Self-test: mutations in a nanobody against a HicB family protein

The target is a HicB family protein from Candidatus Atribacteria bacterium HGW-Atribacteria-1; the sequence below may be one domain of it. HicB proteins are typically the antitoxin half of bacterial toxin-antitoxin pairs.

Target sequence: MKKEMIYIILTYMINKEDKMFFAHCPELDIASQGETVEEANNNLKDAVILYLDTIEELGTREEIFKKRNIKIYHYKPKPTSRKINMPKSYNNFPFITQQAMSIT

The binder is a nanobody, a single antibody domain whose three CDR loops usually do much of the binding. Residues are numbered sequentially along each chain, not by an antibody scheme.

Starting binder sequence: QVQLQESGGGLVQAGGSLRLSCAASGSTSNIYATGWYRQAPGKEREFVAAILSSGTTMYADSVKGRFTISRDNAKNTVYLQMNSLKPEDTAVYYCAVYFRGPYRYRYWGQGTQVTVSS

Predicted starting complex, target first:
């Protein structure tokens, strides 16, 4: 059976609060933290990967993507500065990036 | 090989609380995440909560604000504190662990019954 590569675009927001950094993926509503920007970001990526693997294995991925308005791409997209699912408020110095992820 | 022991299930009235435990033994050094899942009769198994070795936590929308996942590293035990329980929380609850490596692998516990009466 031929396997098709599929992708989604996720947003990674990192804010600083006091001495800690908080990372959030609004599309999946997953949050993490760390003592550095890199640590917070990596902890968030690990959690996102685990979550995506979980919903694929459980067969709930399509339902969740539909509920959260997550678009599926059948080619590797070029992320833009899109904030379609971004919260209306955020803390100081938000560092925001978008990333295309293969979800096969 | 890892062994998982779930405990803490039982019968509770709506609005009550239970704390589930998932104790891991054996080959535990490569566990990078532990999760809780549940399955009600006639329904598909669904994600409830997970905690990563980093301490990062994740929750299903249906349980946010009511359930709290935590870990005691000295005991290799992950807990699910379930507050404000509802009849729709009735299910068999399963613990699962995830191992680091190129072939991410999930090992399931045997499950513990939670029954919430109205």
């Amino acid at each position: 059976m031929k396997k098709e590569m599929i992708y989604i675009i996720l947003t990674y927001m990192i804010n600083k609060e006091d001495k800690m950094f908080f990372a959030h993926c609004p599309e999946l509503d997953i949050a993490s933290q760390g003592e550095t920007v890199e640590e917070a970001n990596n902890n968030l990526k690990d959690a996102v990967i685990l979550y995506l693997d979980t919903i694929e294995e459980l067969g709930t991925r399509e339902e969740i993507f539909k509920k959260r308005n997550i678009k599926i791409y059948h080619y590797k997209p070029k992320p833009t500065s899109r904030k379609i699912n971004m919260p209306k408020s955020y803390n100081n110095f938000p560092f925001i990036t978008q990333q295309a992820m293969s979800i096969t | 090989q890892v062994q998982l022991q779930e405990s803490g299930g039982g019968l509770v009235q709506a609005g009550g609380s239970l704390r589930l435990s998932c104790a891991a033994s054996g080959s535990t050094s490569n566990i990078y995440a532990t999760g809780w899942y549940r399955q009600a009769p006639g329904k598909e198994r669904e994600f409830v909560a997970a905690i990563l070795s980093s301490g990062t936590t994740m929750y299903a929308d249906s349980v946010k604000g009511r359930f709290t996942i935590s870990r005691d590293n000295a005991k290799n035990t992950v807990y699910l504190q379930m507050n404000s329980l509802k009849p729709e929380d009735t299910a068999v609850y399963y613990c699962a662990v995830y191992f680091r490596g190129p072939y991410r692998y999930r090992y399931w516990g045997q499950g513990t019954q939670v029954t919430v009466s109205s």

The site on the target combines a helical face with a neighbouring strand. The helical part offers Asn43, Asp46, Ala47, Leu50, Tyr51, Asp53, Thr54, Glu57 and Leu58, so greasy patches sit among acids. The strand runs from Asp29 to Ser32, and Arg68 adds a positive charge nearby. In the starting model, binder residues Tyr32, Leu52, Met58 and Tyr98 pack around target Leu50, while binder Arg104 and Arg106 pair with target Asp53 and Glu57. Framework residues join in: Tyr37 and Phe47 pack on Thr54, Asp61 pairs with Arg68, and Lys64 pairs with Asp29.

Structures and binding effects alike are computed here, not measured, so "better" and "worse" mean predicted to be so. Each mutant is compared with the parent sequence, meaning the best design so far.

Q: Tyr103 sits in CDR3 of the binder and has no steady contact with the target. The mutation Y103G removes its whole side chain. Is it predicted to compromise binding relative to the parent sequence?

A: No, it matches it in the prediction, and the parent sequence stays. Gly103 has no steady contact either. An aromatic ring that touches nothing on the target probably has little to lose.

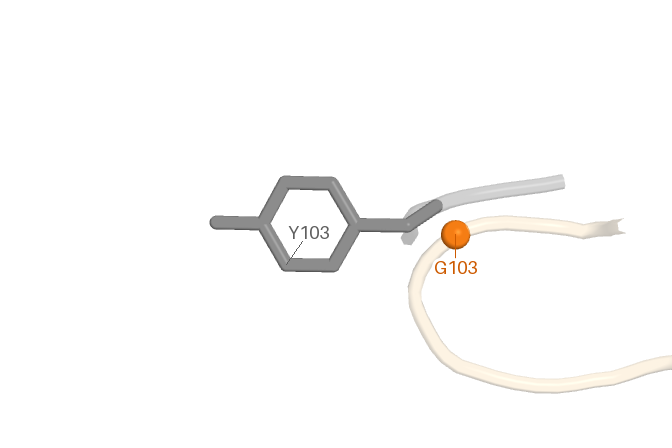
Close-up of Y103G, with the old side chain in gray and the new one in orange; no target residue (these would be blue) is close enough to be drawn. Dashes in these pictures mark polar contacts in a single prediction; the text counts only contacts that most of the models share.

Q: Ala33, in CDR1, makes only a marginal contact with target Leu50. A33H puts a larger, polar ring there. Give me a call on the predicted effect: keep, cut, or indifferent?

A: Cut; binding is predicted to worsen, and the parent sequence stays. The model gives no reliable placement for His33. A bulky polar ring probably fits poorly where a small side chain sat near a greasy leucine.

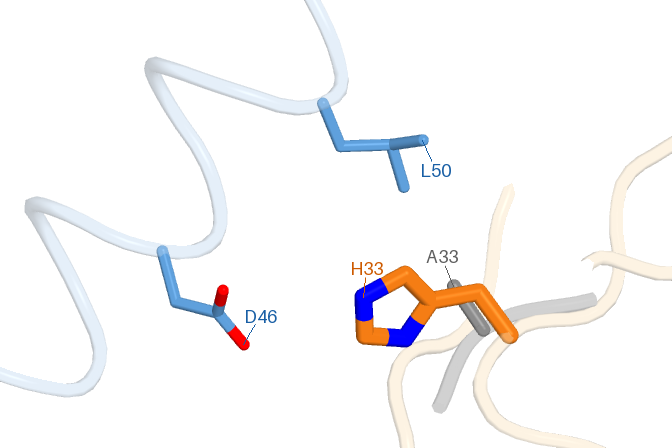
Close-up of A33H, with target residues Asp46 and Leu50.

Q: This mutant combines S54N + R104E. Ser54, in CDR2, packs against target Asn43; Arg104, in CDR3, forms a salt bridge with target Asp53. Is predicted binding lower or higher with both mutations?

A: Lower, by a wide margin, so the parent sequence stays. Neither new residue has a trustworthy position. R104E would set an acid where a base had faced Asp53, and that repulsion may contribute, but the pair cannot show how much each mutation costs.

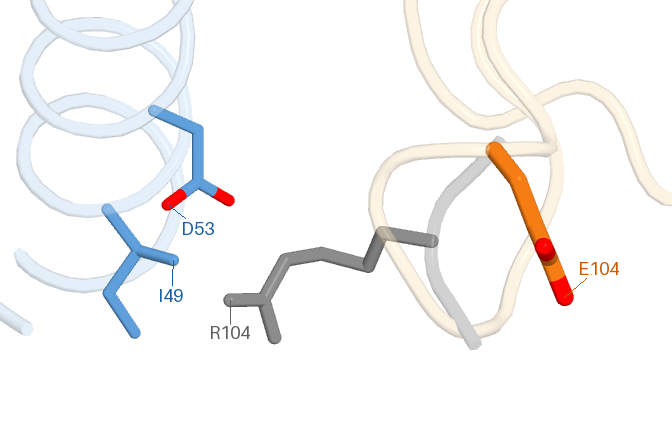
Close-up of R104E, laid onto the earlier design's pose, with target residues Ile49 and Asp53.

Q: Met58, in CDR2, packs on target Ile30, Ala47, Leu50 and Tyr51. M58I swaps a long, flexible greasy side chain for a shorter, branched one. Would it be expected to raise or lower binding?

A: Raise it, most likely; the prediction improves, and M58I joins the parent sequence. Ile58 packs on Ala47 and Tyr51, a shorter list than before, so the contacts alone don't explain the gain. A stiffer side chain that stays greasy may simply suit this patch.

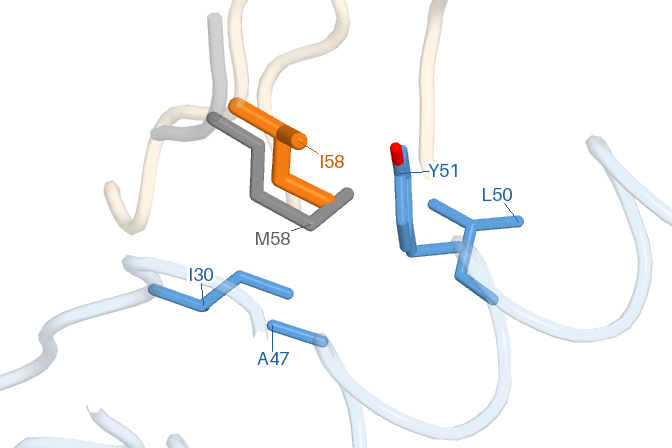
Close-up of M58I, with target residues Ile30, Ala47, Leu50 and Tyr51.

Q: Ser54 still packs on target Asn43. S54Y replaces this small CDR2 residue with a large aromatic one. Does the mutation compromise predicted binding?

A: Yes, it compromises it badly in the prediction, and the parent sequence stays. No dependable contacts can be read for Tyr54. The likely problem is size: a big ring where a small side chain had been lying against the target.

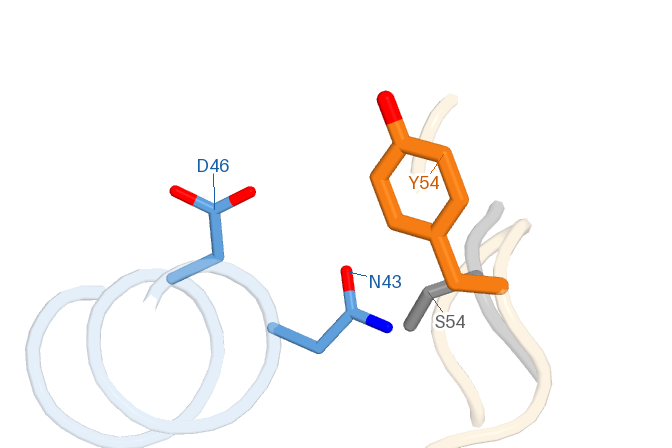
Close-up of S54Y, with target residues Asn43 and Asp46.

Q: Now Y32F + T56V. In the parent sequence, Tyr32 of CDR1 packs on target Asp46 and hydrogen-bonds to its backbone, while Thr56 of CDR2 packs on target Ser32. Both mutations remove a hydroxyl. Keep, cut, or indifferent, going by the prediction?

A: Keep; predicted binding improves, and both mutations enter the parent sequence. Phe32 packs on Asp46 and Leu50, and Val56 reaches Ser32, Asn43 and Ala47. Greasier side chains beside Leu50 and Ala47 may outweigh the lost hydrogen bond, though the two mutations were never separated.

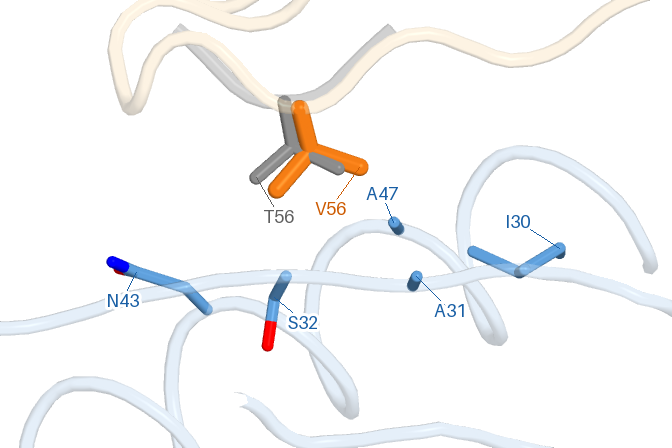
Close-up of T56V, with target residues Ile30, Ala31, Ser32, Asn43 and Ala47.

Q: Val56 now packs on target Ser32, Asn43 and Ala47. V56Y introduces a large ring with a hydroxyl. Is predicted binding lower or higher?

A: Lower, and by a lot; the parent sequence stays. Tyr56 cannot be placed with confidence. Tyrosine is much larger than valine, and the space between strand and helix probably doesn't accommodate it.

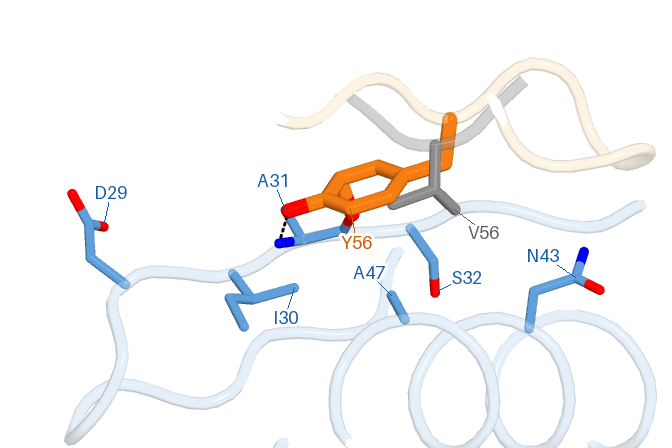
Close-up of V56Y, with target residues Asp29, Ile30, Ala31, Ser32, Asn43 and Ala47.

Q: Two CDR3 residues change together in Y98H + R104Y. Tyr98 packs on target Leu50, and Arg104 holds its salt bridge with target Asp53. Would the pair be expected to raise or lower binding?

A: Lower it, most likely; the prediction is worse, and the parent sequence stays. His98 still packs on Leu50, but Tyr104 now lies against Ile49 and the salt bridge is gone. Losing that charge pairing is a plausible cost, though the pair doesn't show which mutation matters more.

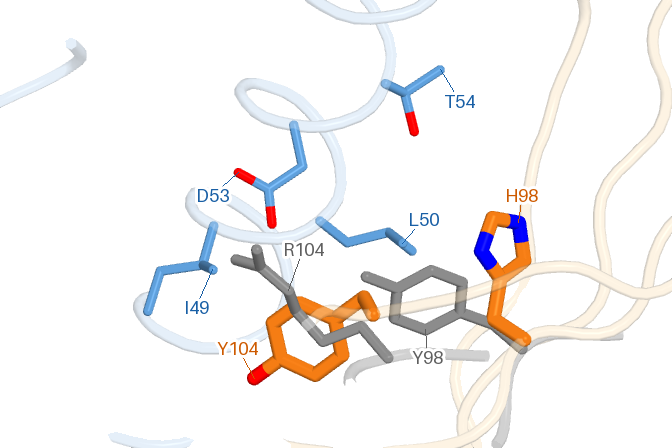
Close-up of Y98H + R104Y, with target residues Ile49, Leu50, Asp53 and Thr54.

Q: Back to Val56, with its contacts to target Ser32, Asn43 and Ala47. V56F brings in a ring without a hydroxyl. Does it compromise predicted binding?

A: Yes, it compromises it severely in the prediction, so the parent sequence stays. Phe56 has no settled position in the model. Since phenylalanine is thoroughly greasy, bulk looks a likelier culprit than polarity.

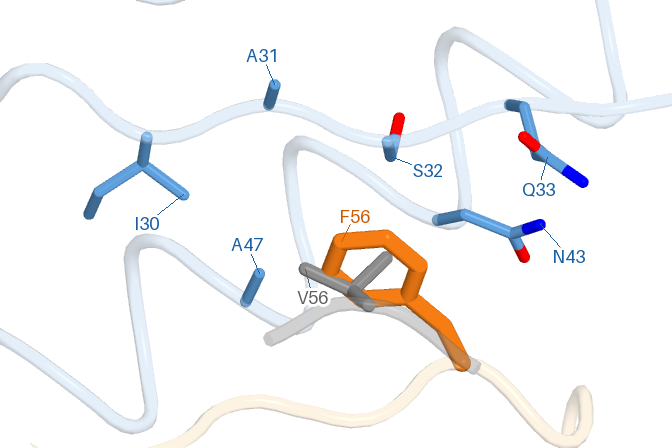
Close-up of V56F, with target residues Ile30, Ala31, Ser32, Gln33, Asn43 and Ala47.

Q: R104Y now stands alone, with Tyr98 left in place. Arg104 forms a salt bridge with target Asp53. Keep, cut, or indifferent, on the prediction?

A: Cut; binding is predicted to worsen greatly, and the parent sequence stays. Tyr104 has no reliable pose. A neutral ring cannot replace the charge pairing with Asp53, which may be part of the cost. The contacts don't explain why this is predicted to fare worse than the earlier pair with Y98H.

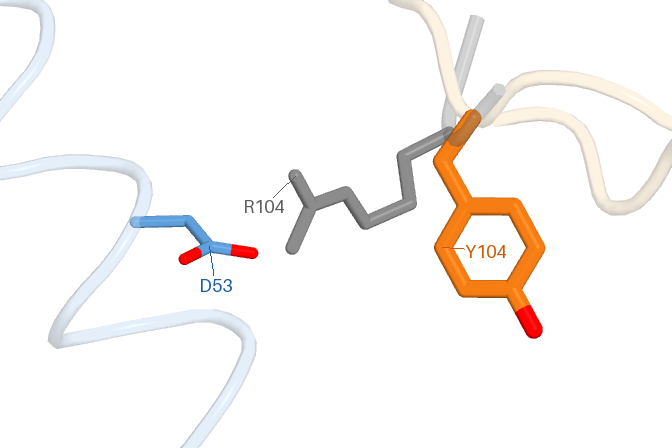
Close-up of R104Y, laid onto the earlier design's pose, with target residue Asp53.

Q: Arg106, also in CDR3, forms a salt bridge with target Glu57. R106I replaces the charge with a greasy branch. Is predicted binding lower or higher?

A: Lower, by a large step, and the parent sequence stays. No firm contacts can be assigned to Ile106. Isoleucine cannot pair with an acid, so Glu57 probably loses its partner.

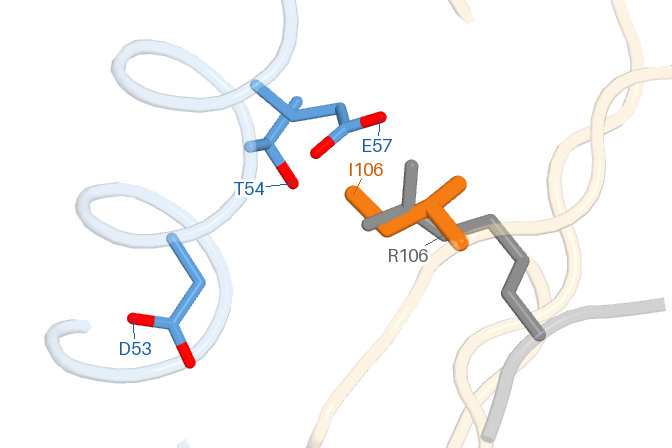
Close-up of R106I, with target residues Asp53, Thr54 and Glu57.

Q: Leu52, in CDR2, packs on target Asp46, Ala47 and Leu50. L52E puts a negative charge in its place. Would this be expected to raise or lower binding?

A: Lower it, most likely, and heavily; the parent sequence stays. The model offers no credible position for Glu52. An acid suits neither greasy Ala47 and Leu50 nor negatively charged Asp46.

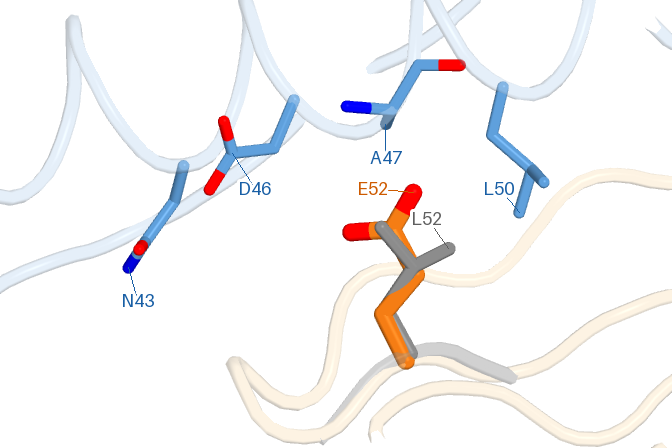
Close-up of L52E, laid onto the earlier design's pose, with target residues Asn43, Asp46, Ala47 and Leu50.

Q: S54A is a gentle change on paper: Ser54, packed on target Asn43, loses only its hydroxyl. Does it compromise predicted binding?

A: Yes, it compromises it strongly in the prediction, and the parent sequence stays. Ala54 keeps only a faint touch on Asn43. The missing hydroxyl is the likely reason, as a polar group beside polar Asn43 has gone while size hardly changes.

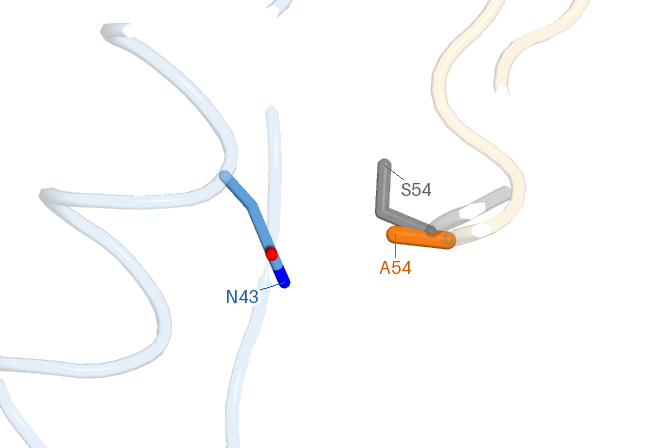
Close-up of S54A, with target residue Asn43.

Q: F32G + S54G strips two side chains at once. Phe32 packs on target Asp46 and Leu50, and Ser54 on target Asn43. Keep, cut, or indifferent, as predicted?

A: Cut; binding is predicted to drop sharply, and the parent sequence stays. Neither glycine can be placed with confidence. Glycine has no side chain to pack with, so both contacts are probably lost, but the blame cannot be divided.

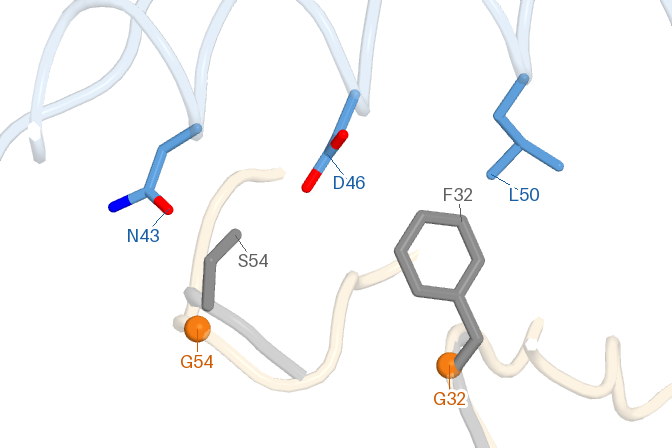
Close-up of F32G + S54G, laid onto the earlier design's pose, with target residues Asn43, Asp46 and Leu50.

Q: S54T + V56I adds a little bulk at two CDR2 positions. Ser54 packs on target Asn43; Val56 packs on Ser32, Asn43 and Ala47. Is predicted binding lower or higher?

A: Lower, by a wide margin, so the parent sequence stays. Neither new side chain has a dependable pose. Both are slightly larger than what they replace, which hints at a tight fit, but the pair doesn't say which one hurts.

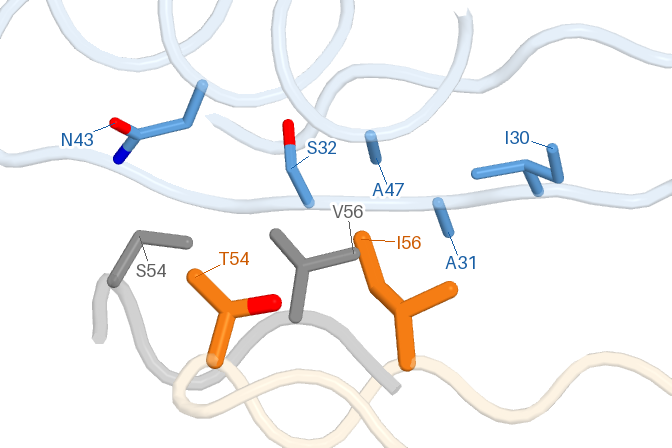
Close-up of S54T + V56I, with target residues Ile30, Ala31, Ser32, Asn43 and Ala47.

Q: Ala50, at the start of CDR2, has no steady contact with the target. A50W puts a large aromatic side chain there. Would it be expected to raise or lower binding?

A: Raise it, most likely; the prediction improves, and A50W joins the parent sequence. Trp50 packs on Leu50 and hydrogen-bonds to Thr54, while binder Tyr98 gains a hydrogen bond to Asp53. A broad greasy ring probably fills space beside Leu50 that alanine left unused.

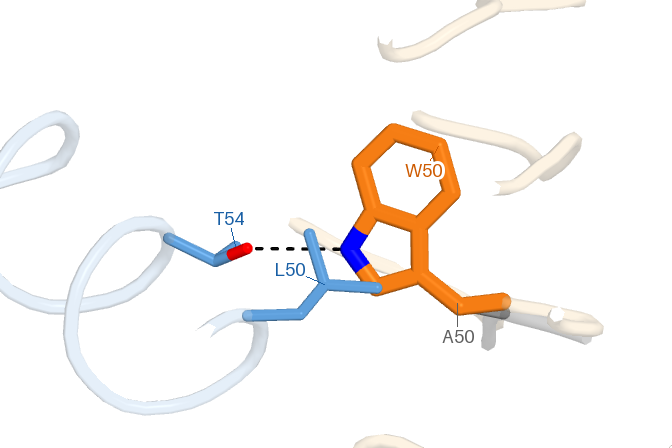
Close-up of A50W, with target residues Leu50 and Thr54.

Q: With Trp50 in place, Arg104 still forms its salt bridge with target Asp53. R104S trades it for a small neutral residue. Does that compromise predicted binding?

A: No, it matches it in the prediction; the parent sequence stays. Ser104 makes no steady contact with the target. The salt bridge therefore seems dispensable here, perhaps because Asp53 has another polar partner in Tyr98.

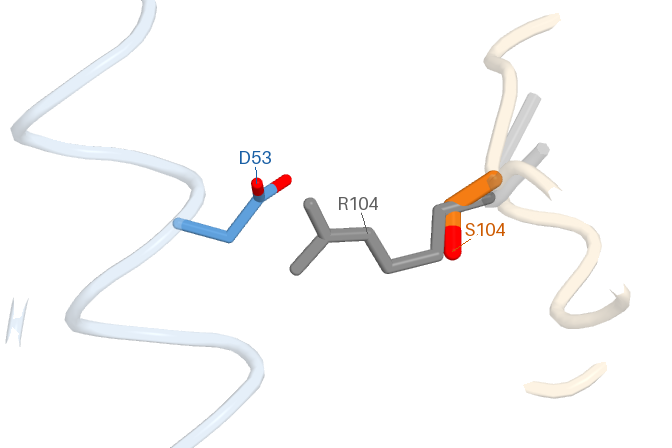
Close-up of R104S, with target residue Asp53.

Q: V56I now comes by itself. In this parent sequence, Val56 packs on target Ser32 and Ala47. Keep, cut, or indifferent, on the prediction?

A: Cut; binding is predicted to worsen, and the parent sequence stays. Ile56 packs on Ser32 and Asn43 but no longer on Ala47. Even one extra carbon may be too much at this position.

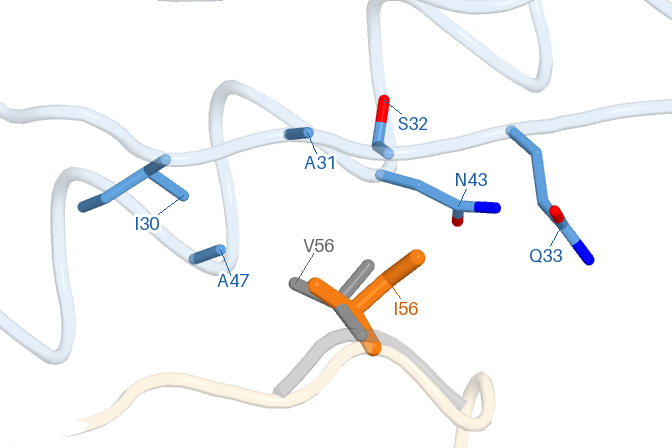
Close-up of V56I, with target residues Ile30, Ala31, Ser32, Gln33, Asn43 and Ala47.

Q: Thr57, in CDR2, has no steady contact with the target. T57I makes it greasier. Is predicted binding lower or higher?

A: Neither; it is predicted to be essentially the same, and the parent sequence stays. Ile57 doesn't reach the target steadily either, so its greasier surface probably has nothing there to work on.

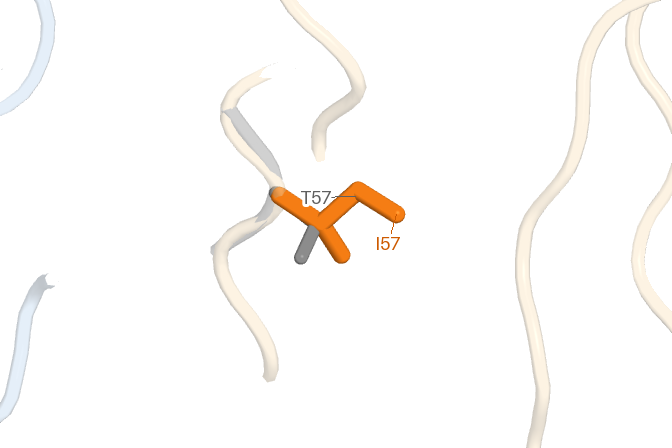
Close-up of T57I; no target residue is close enough to be drawn.

The best design overall is therefore the starting nanobody with Y32F + A50W + T56V + M58I. It is predicted to bind far better than the start, with a confidently modelled interface, though whether it really binds is unknown.

Final binder sequence: QVQLQESGGGLVQAGGSLRLSCAASGSTSNIFATGWYRQAPGKEREFVAWILSSGVTIYADSVKGRFTISRDNAKNTVYLQMNSLKPEDTAVYYCAVYFRGPYRYRYWGQGTQVTVSS

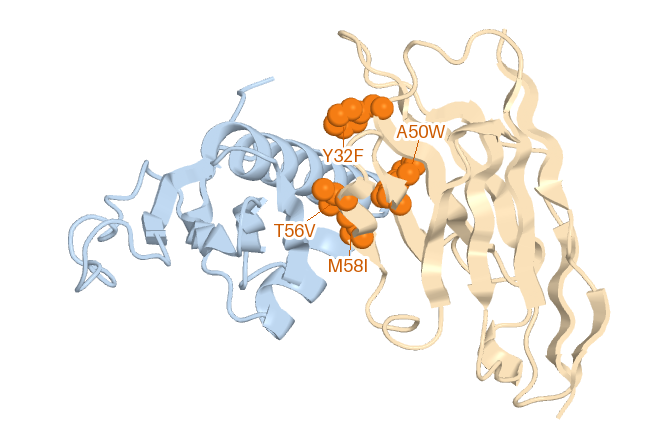
The whole final complex, with the target in pale blue, the binder in pale orange, and the side chains that differ from the start as orange spheres.

What does this target want from a binder? The predictions favor a greasy CDR2 centred on target Ala47 and Leu50: leucine at 52, isoleucine at 58, and tryptophan at 50. Position 56 favors valine; isoleucine, phenylalanine and tyrosine all do worse, so bulk is best avoided there. Position 54 favors serine. Alanine and tyrosine are each predicted to be costly, while asparagine, glycine and threonine were tried only alongside other mutations.

In CDR1, phenylalanine at 32 is favored only as part of a pair, and histidine at 33 is best avoided. In CDR3, arginine at 106 suits the target's acids, pairing with Asp53 and Glu57 in the final model. Arginine at 104 also pairs with Asp53, yet serine there does as well once Trp50 is present; tyrosine did poorly before that change, and glutamate was tested only in a losing pair. Tyr98 packs on Leu50 and bonds to Asp53, but its own worth was never isolated. The framework contacts, including Asp61 with Arg68 and Lys64 with Asp29, were never tested and are reasonable to leave alone. Above all, avoid placing acids against Asp46 or Asp53, and expect little from changes at 57 or 103, which don't touch the target.